# Review of minibinder mutants against a Pyrus REM8-like protein

The target was the B3 domain-containing protein REM8-like from Pyrus.

Target sequence: MAAAVSPLTQFFKYLATGCTKRLRLPPAFCRNLSEKKPKTALIKSCLGYWDVKVGRSGDGKLAFEEGWEEFVKRNGLNEEDIVVFEHKGDMVFNAVAYDSGGCEKKYPPDSGKGLLKTTKWLTSAKLFKIKMAKTHGTIPARFARENGLHSISKLILNDPRGRLWPVSLGRWGSRVKAVDHRLAINTKGWYKFYASNSLKEGEVCLFKLKRMSRSISTAFMDVEITPRRSESAVGFEVF

Starting binder: MLDEWIEQFKDENPELAALLKEARDQRRNIGRVSAAAVRRTIRKILEELSDTNTVKTPGEFLMISRYLAGILQAAEAAEAQ

The two are predicted to dock like this:
Amino acid sequence: MAAAVSPLTQFFKYLATGCTKRLRLPPAFCRNLSEKKPKTALIKSCLGYWDVKVGRSGDGKLAFEEGWEEFVKRNGLNEEDIVVFEHKGDMVFNAVAYDSGGCEKKYPPDSGKGLLKTTKWLTSAKLFKIKMAKTHGTIPARFARENGLHSISKLILNDPRGRLWPVSLGRWGSRVKAVDHRLAINTKGWYKFYASNSLKEGEVCLFKLKRMSRSISTAFMDVEITPRRSESAVGFEVF
Amino acid sequence: MLDEWIEQFKDENPELAALLKEARDQRRNIGRVSAAAVRRTIRKILEELSDTNTVKTPGEFLMISRYLAGILQAAEAAEAQ
Repeated sequence: MAAAVSPLTQFFKYLATGCTKRLRLPPAFCRNLSEKKPKTALIKSCLGYWDVKVGRSGDGKLAFEEGWEEFVKRNGLNEEDIVVFEHKGDMVFNAVAYDSGGCEKKYPPDSGKGLLKTTKWLTSAKLFKIKMAKTHGTIPARFARENGLHSISKLILNDPRGRLWPVSLGRWGSRVKAVDHRLAINTKGWYKFYASNSLKEGEVCLFKLKRMSRSISTAFMDVEITPRRSESAVGFEVF
Repeated sequence: MLDEWIEQFKDENPELAALLKEARDQRRNIGRVSAAAVRRTIRKILEELSDTNTVKTPGEFLMISRYLAGILQAAEAAEAQ
């Protein structure tokens, strides 16, 4: 009962001397990449998102280069720390750091908000709400048009626990007017996000556009799920 | 733990197994080996694990890292005597 052979989706790196400026990726990860010459990556931690340039050594191995040192500095990483990466596809990674004793590094809740360069931008109408449906998610046509999302093929949804959910975008529009099509989220990826967050039909979630990277054709959205009152403190569903 | 890992890796990654044997010898000689020497050996082990992907899961990697950190702590304590 083996799953189908999967590409390496997790790897870890010990931060040795010199690794704070440049971090080589494991050869096994590099061999399994569908993109042979990626030039950029995005790394998500609990503190935010960082663009990182990807370079190649003479033997074809990949490394995080420009932008990596900023990630290290901003996330308080030191030599001898361990970082576990989970590849979410298209050179998008979730990163969790551990100290040399193997304990996860924790950050005060407020420290991450100061590092999100788009915090003020998030308060500016880069938001939309959708009423949740188990089978589909739809980005309003006006929102997609105003934010240039038609040039984007994928979303990364960042849920309230910091988990990243890659989803593919497709067109959904009137058969009469192709220019008025809506962007629909692929049902399979949508359902994984939906189920993993224990969402229910009819709940309303707030989607905040955080970043677009045209080099990897990806937009990044934080999803706020109105916190369910712990154990139904008031006895009703919010939204 | 060290003996098990040495045996587990000796065919797949002999260099890693040799480094683990060095750590085992250092563990046996805590109080006679410097903490700096122990730290250098541990660094080489973790770099080898990280670069070769010999261990496939983060959980096992972290287990090894935690064990080795214990050896270093003991060497540091012995130096402070």

All structures and outcomes here were predicted by computation, and none was measured.

## 1. Arg43Met

Binder Arg43, on helix 3, lay against target Tyr14, hydrogen-bonded to Thr17 and formed salt bridges with Glu79 and Glu80. Incorporating Arg43Met was predicted to leave affinity about the same, so the starting design was retained.

Methionine kept only the Tyr14 contact. Binder Glu47 and Asp51 gained salt bridges to target Arg24, which may have offset the losses.

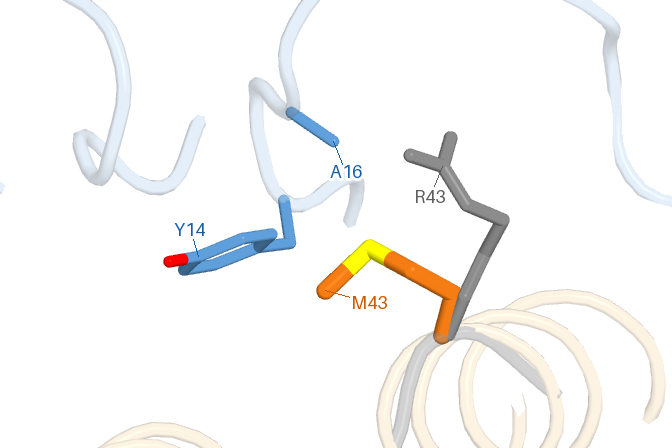
Arg43Met near target Tyr14 and Ala16, with the old binder overlaid on the new pose (old side chain gray, new orange, target residues blue). The close-ups each come from a single predicted structure, whose polar contacts are dashed; the text counts only contacts that most of the models share.

## 2. Gln8Lys

The next mutation was Gln8Lys, at a binder helix 1 position with no lasting target contact. Relative to the best design so far, predicted affinity was neither clearly raised nor lowered, and the mutation was dropped.

Lysine did not engage the target either, which probably explains why the added charge mattered little.

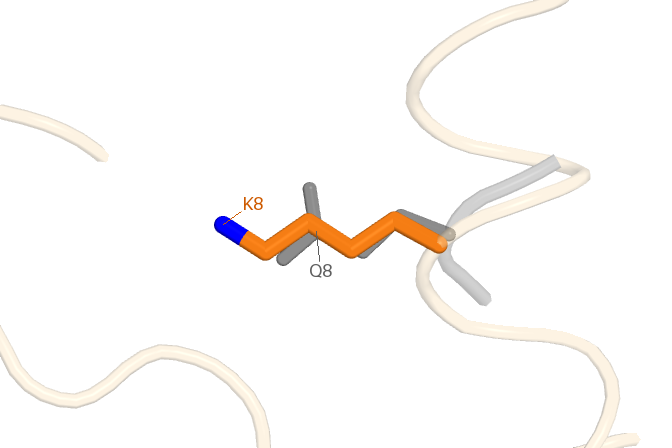
Gln8Lys, with no target residue near enough to draw.

## 3. Ser50Tyr

Binder Ser50, on helix 3, hydrogen-bonded to the backbone of target Tyr14. As a result of Ser50Tyr, predicted affinity fell, and serine stayed.

The mutant could not be placed reliably on the target, so its contacts were unknown. A plausible reading is that a bulky ring did not fit where a short hydroxyl side chain had reached the target strand.

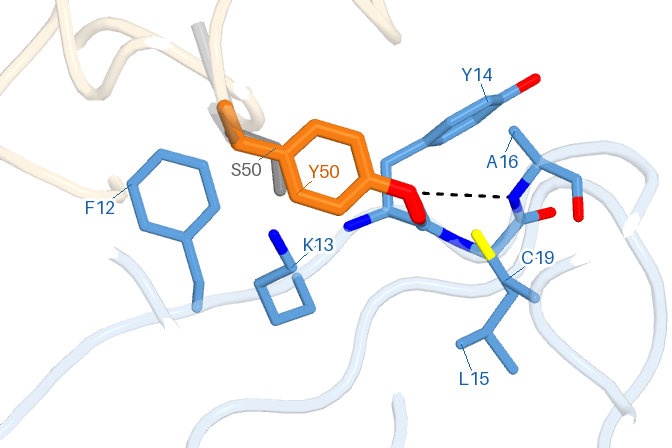
Ser50Tyr among target Phe12, Lys13, Tyr14, Leu15, Ala16 and Cys19.

## 4. Leu49Ala

Binder Leu49, on helix 3, only grazed target Phe12. For this binder, Leu49Ala was predicted to help binding greatly, and the mutant became the best design so far.

Alanine made no persistent target contact, but binder Phe61 now packed against target Tyr14. Trimming the leucine may have let neighboring residues settle better, although the contacts did not fully explain so large a gain.

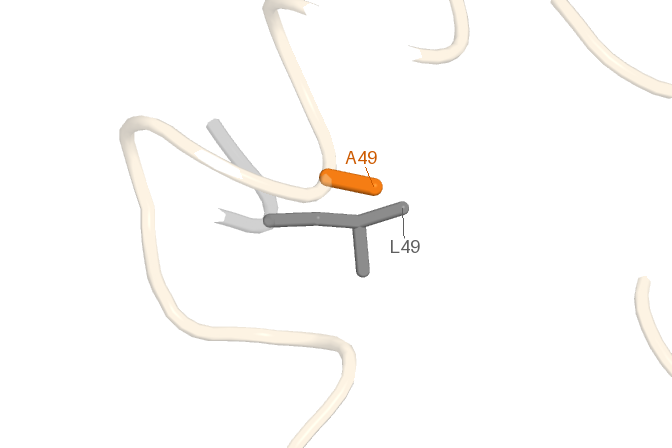
Leu49Ala, with no target residue within drawing range.

## 5. Leu46Asn

Binder Leu46, on helix 3, rested on target Tyr14. The Leu46Asn mutant was predicted to be a weaker binder than the best design so far and was set aside.

Asparagine still met Tyr14, but binder Phe61 no longer did, and binder Arg43 lost its links to target Thr17 and Glu79. A polar amide was probably a poorer partner for the aromatic ring than leucine.

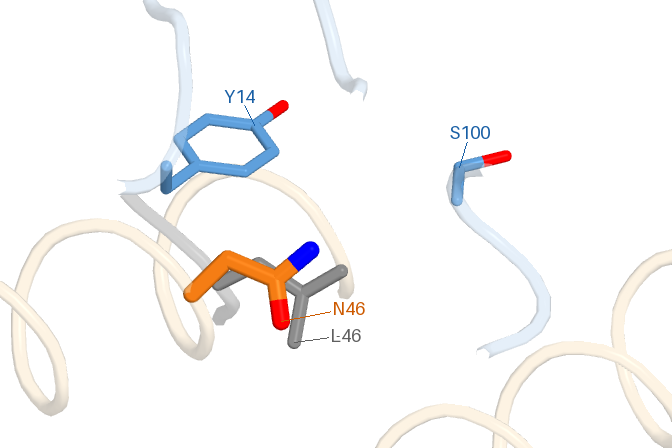
Leu46Asn beside target Tyr14 and Ser100.

## 6. Val55Pro

Binder Val55, in the loop between helices 3 and 4, packed against target Phe12. With Val55Pro applied, predicted binding was enhanced, and the mutation was carried forward.

Proline only brushed Phe12, while binder Ser50 gained packing against target Phe12 and Tyr14. Binder Arg43 lost its links to target Thr17 and Glu79, and binder Phe61 left Tyr14, so those contacts appeared dispensable. Proline restricts the backbone and may have shaped the loop so that helix 3 sat closer.

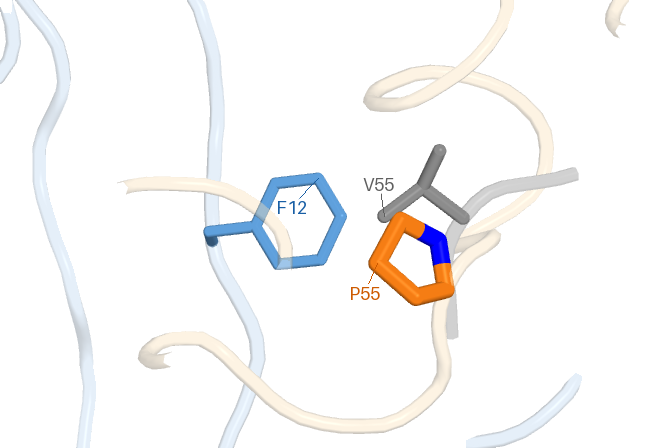
Val55Pro next to target Phe12.

## 7. Ser50Ile

Binder Ser50 now nestled against target Phe12, Lys13 and Tyr14, still hydrogen-bonded to the Tyr14 backbone. Incorporating Ser50Ile was predicted to reduce affinity sharply, so serine again stayed.

No dependable binding arrangement emerged. Isoleucine is branched and has no hydroxyl, and together with the tyrosine result this suggested a tight site suited to a small hydrogen-bonding side chain.

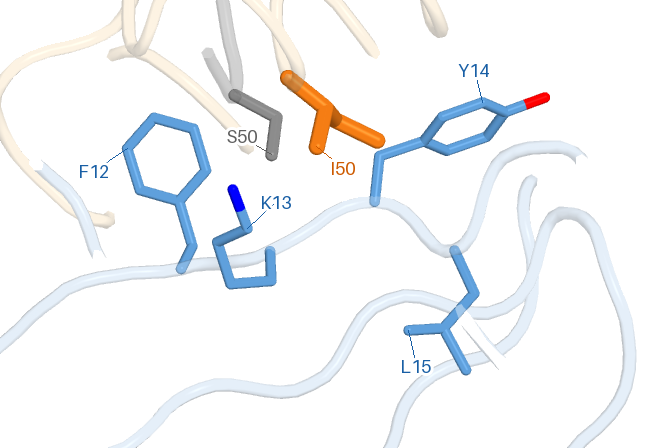
Ser50Ile, overlaid on the earlier design's pose, with target Phe12, Lys13, Tyr14 and Leu15.

## 8. Asn53Gln

Asn53Gln lengthened a binder loop residue that had only skimmed target Phe11, Phe12 and Pro26. Relative to the best design so far, predicted affinity was raised, and the mutation was kept.

Glutamine packed against those same residues and hydrogen-bonded to the Phe12 backbone. Its extra methylene probably gave the amide enough reach to meet the target strand.

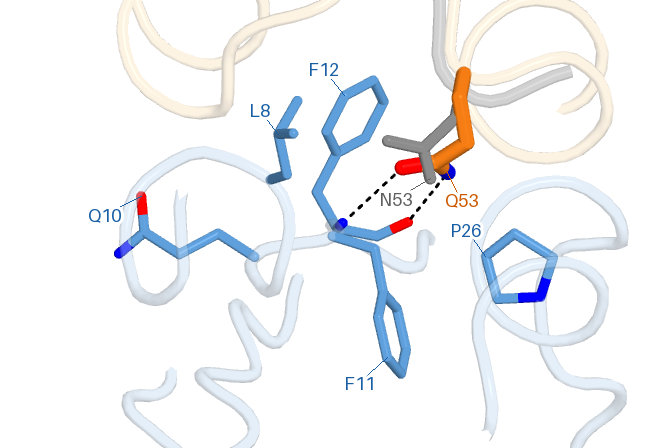
Asn53Gln with target Leu8, Gln10, Phe11, Phe12 and Pro26.

## 9. Glu47Lys and Ser65Ala

Binder Glu47, on helix 3, lay against target Tyr14 and Ala16. Binder Ser65, on helix 4, lightly contacted target Ile82 and the loop from Ser100 to Gly102. As a result of Glu47Lys and Ser65Ala together, predicted affinity rose, and both were carried forward.

Each new residue kept its predecessor's contacts, and binder Leu62 added packing on target Gly102. Lysine's long hydrocarbon stem may suit Tyr14, and alanine favors helices, but neither mutation was tested alone, so neither could be credited.

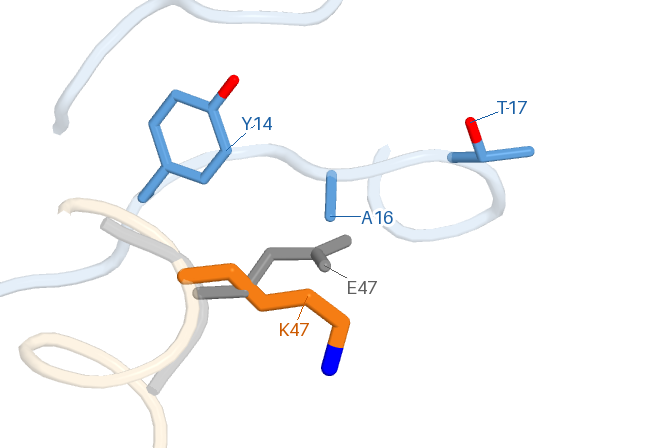
Glu47Lys near target Tyr14, Ala16 and Thr17.

## 10. Phe61Ser

Binder Phe61, on helix 4, sat on target Phe12 and Ile82. For this binder, Phe61Ser was predicted to hinder binding severely, and it was not kept.

The binder shifted, with serine contacting target Gln10 and Phe11 and hydrogen-bonding to the Gln10 backbone. Binder Lys47 and Ser50 stopped packing on target Tyr14, and binder Gln53 left target Pro26. New contacts, including a salt bridge from binder Asp51 to target Lys13, apparently could not replace a ring covering the hydrophobic patch.

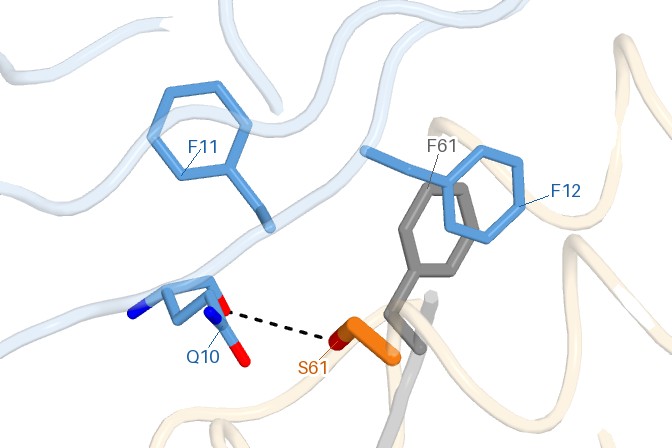
Phe61Ser with target Gln10, Phe11 and Phe12, the old binder overlaid on the new pose.

## 11. Pro55Val and Pro58Glu

Binder Pro55 grazed target Phe12 from the loop, while binder Pro58, early in helix 4, packed against target Gln10, Phe12 and Val84. The mutant combining Pro55Val and Pro58Glu was predicted to be a much weaker binder than the best design so far, and both prolines stayed.

Valine regained its Phe12 packing, and glutamate hydrogen-bonded to Gln10 while still meeting Phe12 and Val84. However, binder Gln53 lost its packing on target Phe11 and Phe12, as did binder Ser50 on target Lys13. A looser loop and a charge beside hydrophobic residues may both have contributed, in unknown shares.

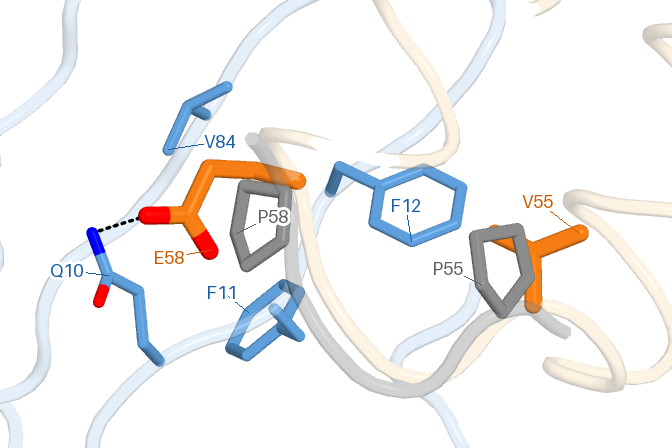
Pro55Val and Pro58Glu with target Gln10, Phe11, Phe12 and Val84.

## 12. Arg32Lys and Gly59Glu

Neither binder Arg32, in a loop, nor binder Gly59, on helix 4, touched the target consistently. With Arg32Lys and Gly59Glu applied, predicted binding was roughly maintained, and neither was adopted.

Lysine remained unengaged and glutamate only brushed target Gln10, suggesting that both positions were peripheral.

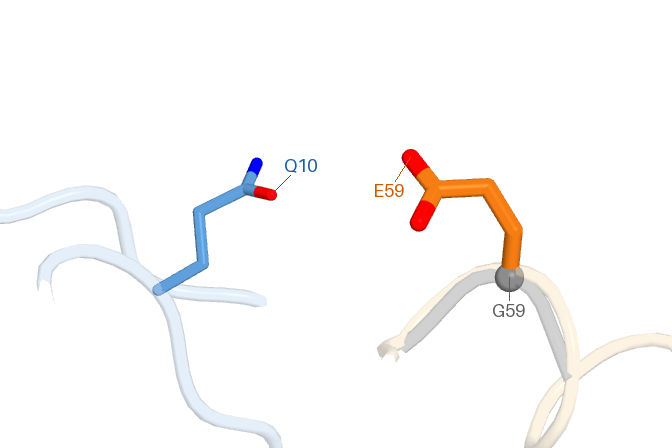
Gly59Glu near target Gln10.

## 13. Leu46Glu

Binder Leu46 still rested on target Tyr14. Incorporating Leu46Glu was predicted to reduce affinity, so leucine was retained.

Glutamate kept the Tyr14 contact, and binder Ala49 gained packing on target Phe12. As with asparagine, touching the ring did not seem sufficient, and the site probably preferred a hydrophobic side chain.

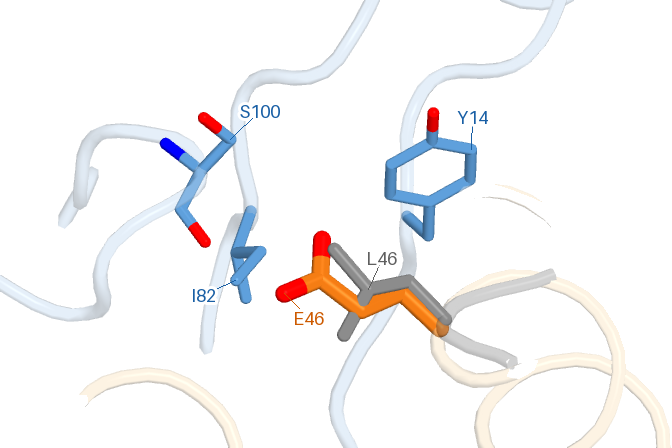
Leu46Glu with target Tyr14, Ile82 and Ser100.

## 14. Pro58Gln

Pro58Gln replaced only the binder proline that lay against target Gln10, Phe12 and Val84. Relative to the best design so far, predicted affinity was lowered, and the mutation was dropped.

Glutamine held on to Val84 alone, and binder Leu62 lost target Gly102. Proline's compact, nonpolar ring probably fitted this surface better than a flexible polar chain, consistent with the earlier mutant containing Pro58Glu.

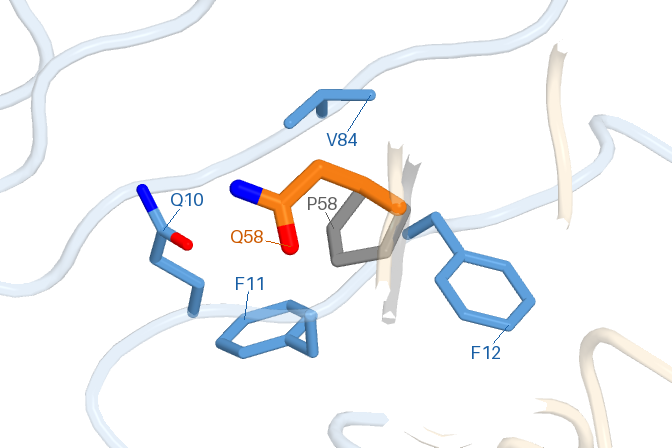
Pro58Gln beside target Gln10, Phe11, Phe12 and Val84.

## 15. Thr54Met

Binder Thr54, in the loop between helices 3 and 4, made glancing contact with target Phe12. As a result of Thr54Met, predicted affinity was neither appreciably gained nor lost, and threonine stayed.

Methionine touched Phe12 just as lightly, so its extra length apparently found nothing useful to pack against.

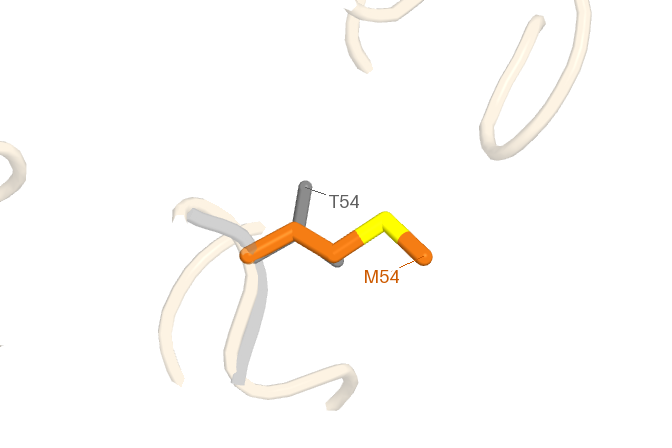
Thr54Met, with no target residue close enough to show.

## What the predictions favor for this target

The best design overall was mutant 9, carrying Glu47Lys, Leu49Ala, Asn53Gln, Val55Pro and Ser65Ala. It was predicted to bind far better than the starting design, with a confidently modelled interface.

Final binder: MLDEWIEQFKDENPELAALLKEARDQRRNIGRVSAAAVRRTIRKILKEASDTQTPKTPGEFLMIARYLAGILQAAEAAEAQ

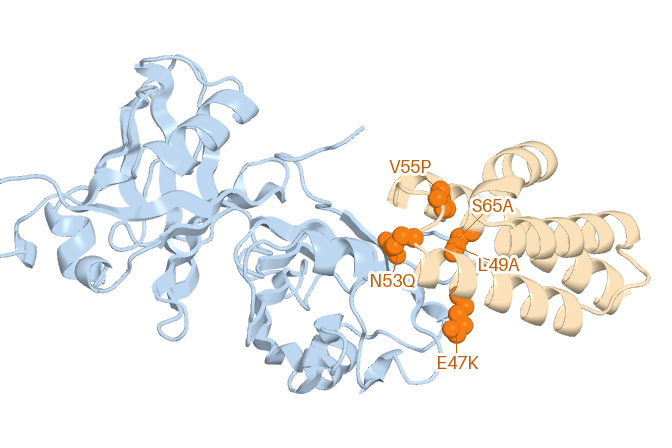
The final complex, with the target pale blue, the binder pale orange and side chains that differ from the start as orange spheres.

The predictions favored a binder that covered target Phe12 and Tyr14 and hydrogen-bonded to their backbone, using a small serine at binder position 50 and a longer glutamine at 53. Hydrophobic binder residues did much of the packing: Leu46 on target Tyr14, Pro58 on target Phe12 and Val84, and aromatic Phe61 on target Phe12 and Ile82. A small Ala49 and a rigid Pro55 seemed to help the binder indirectly, while Lys47 and Ala65 were supported only as a pair.

Binder Leu62 met target Ile82, Tyr98 and Gly102, and binder Arg66 hydrogen-bonded to the Gly102 backbone, but neither was varied. Binder Arg43 paired with target Glu80, although methionine had done about as well in the starting design. The mutations tried at binder positions 8, 32, 54 and 59 mattered little. The predictions argued against bulky residues at 50, polar or charged replacements at 46 and 58, and trading the ring at 61 for a small polar side chain.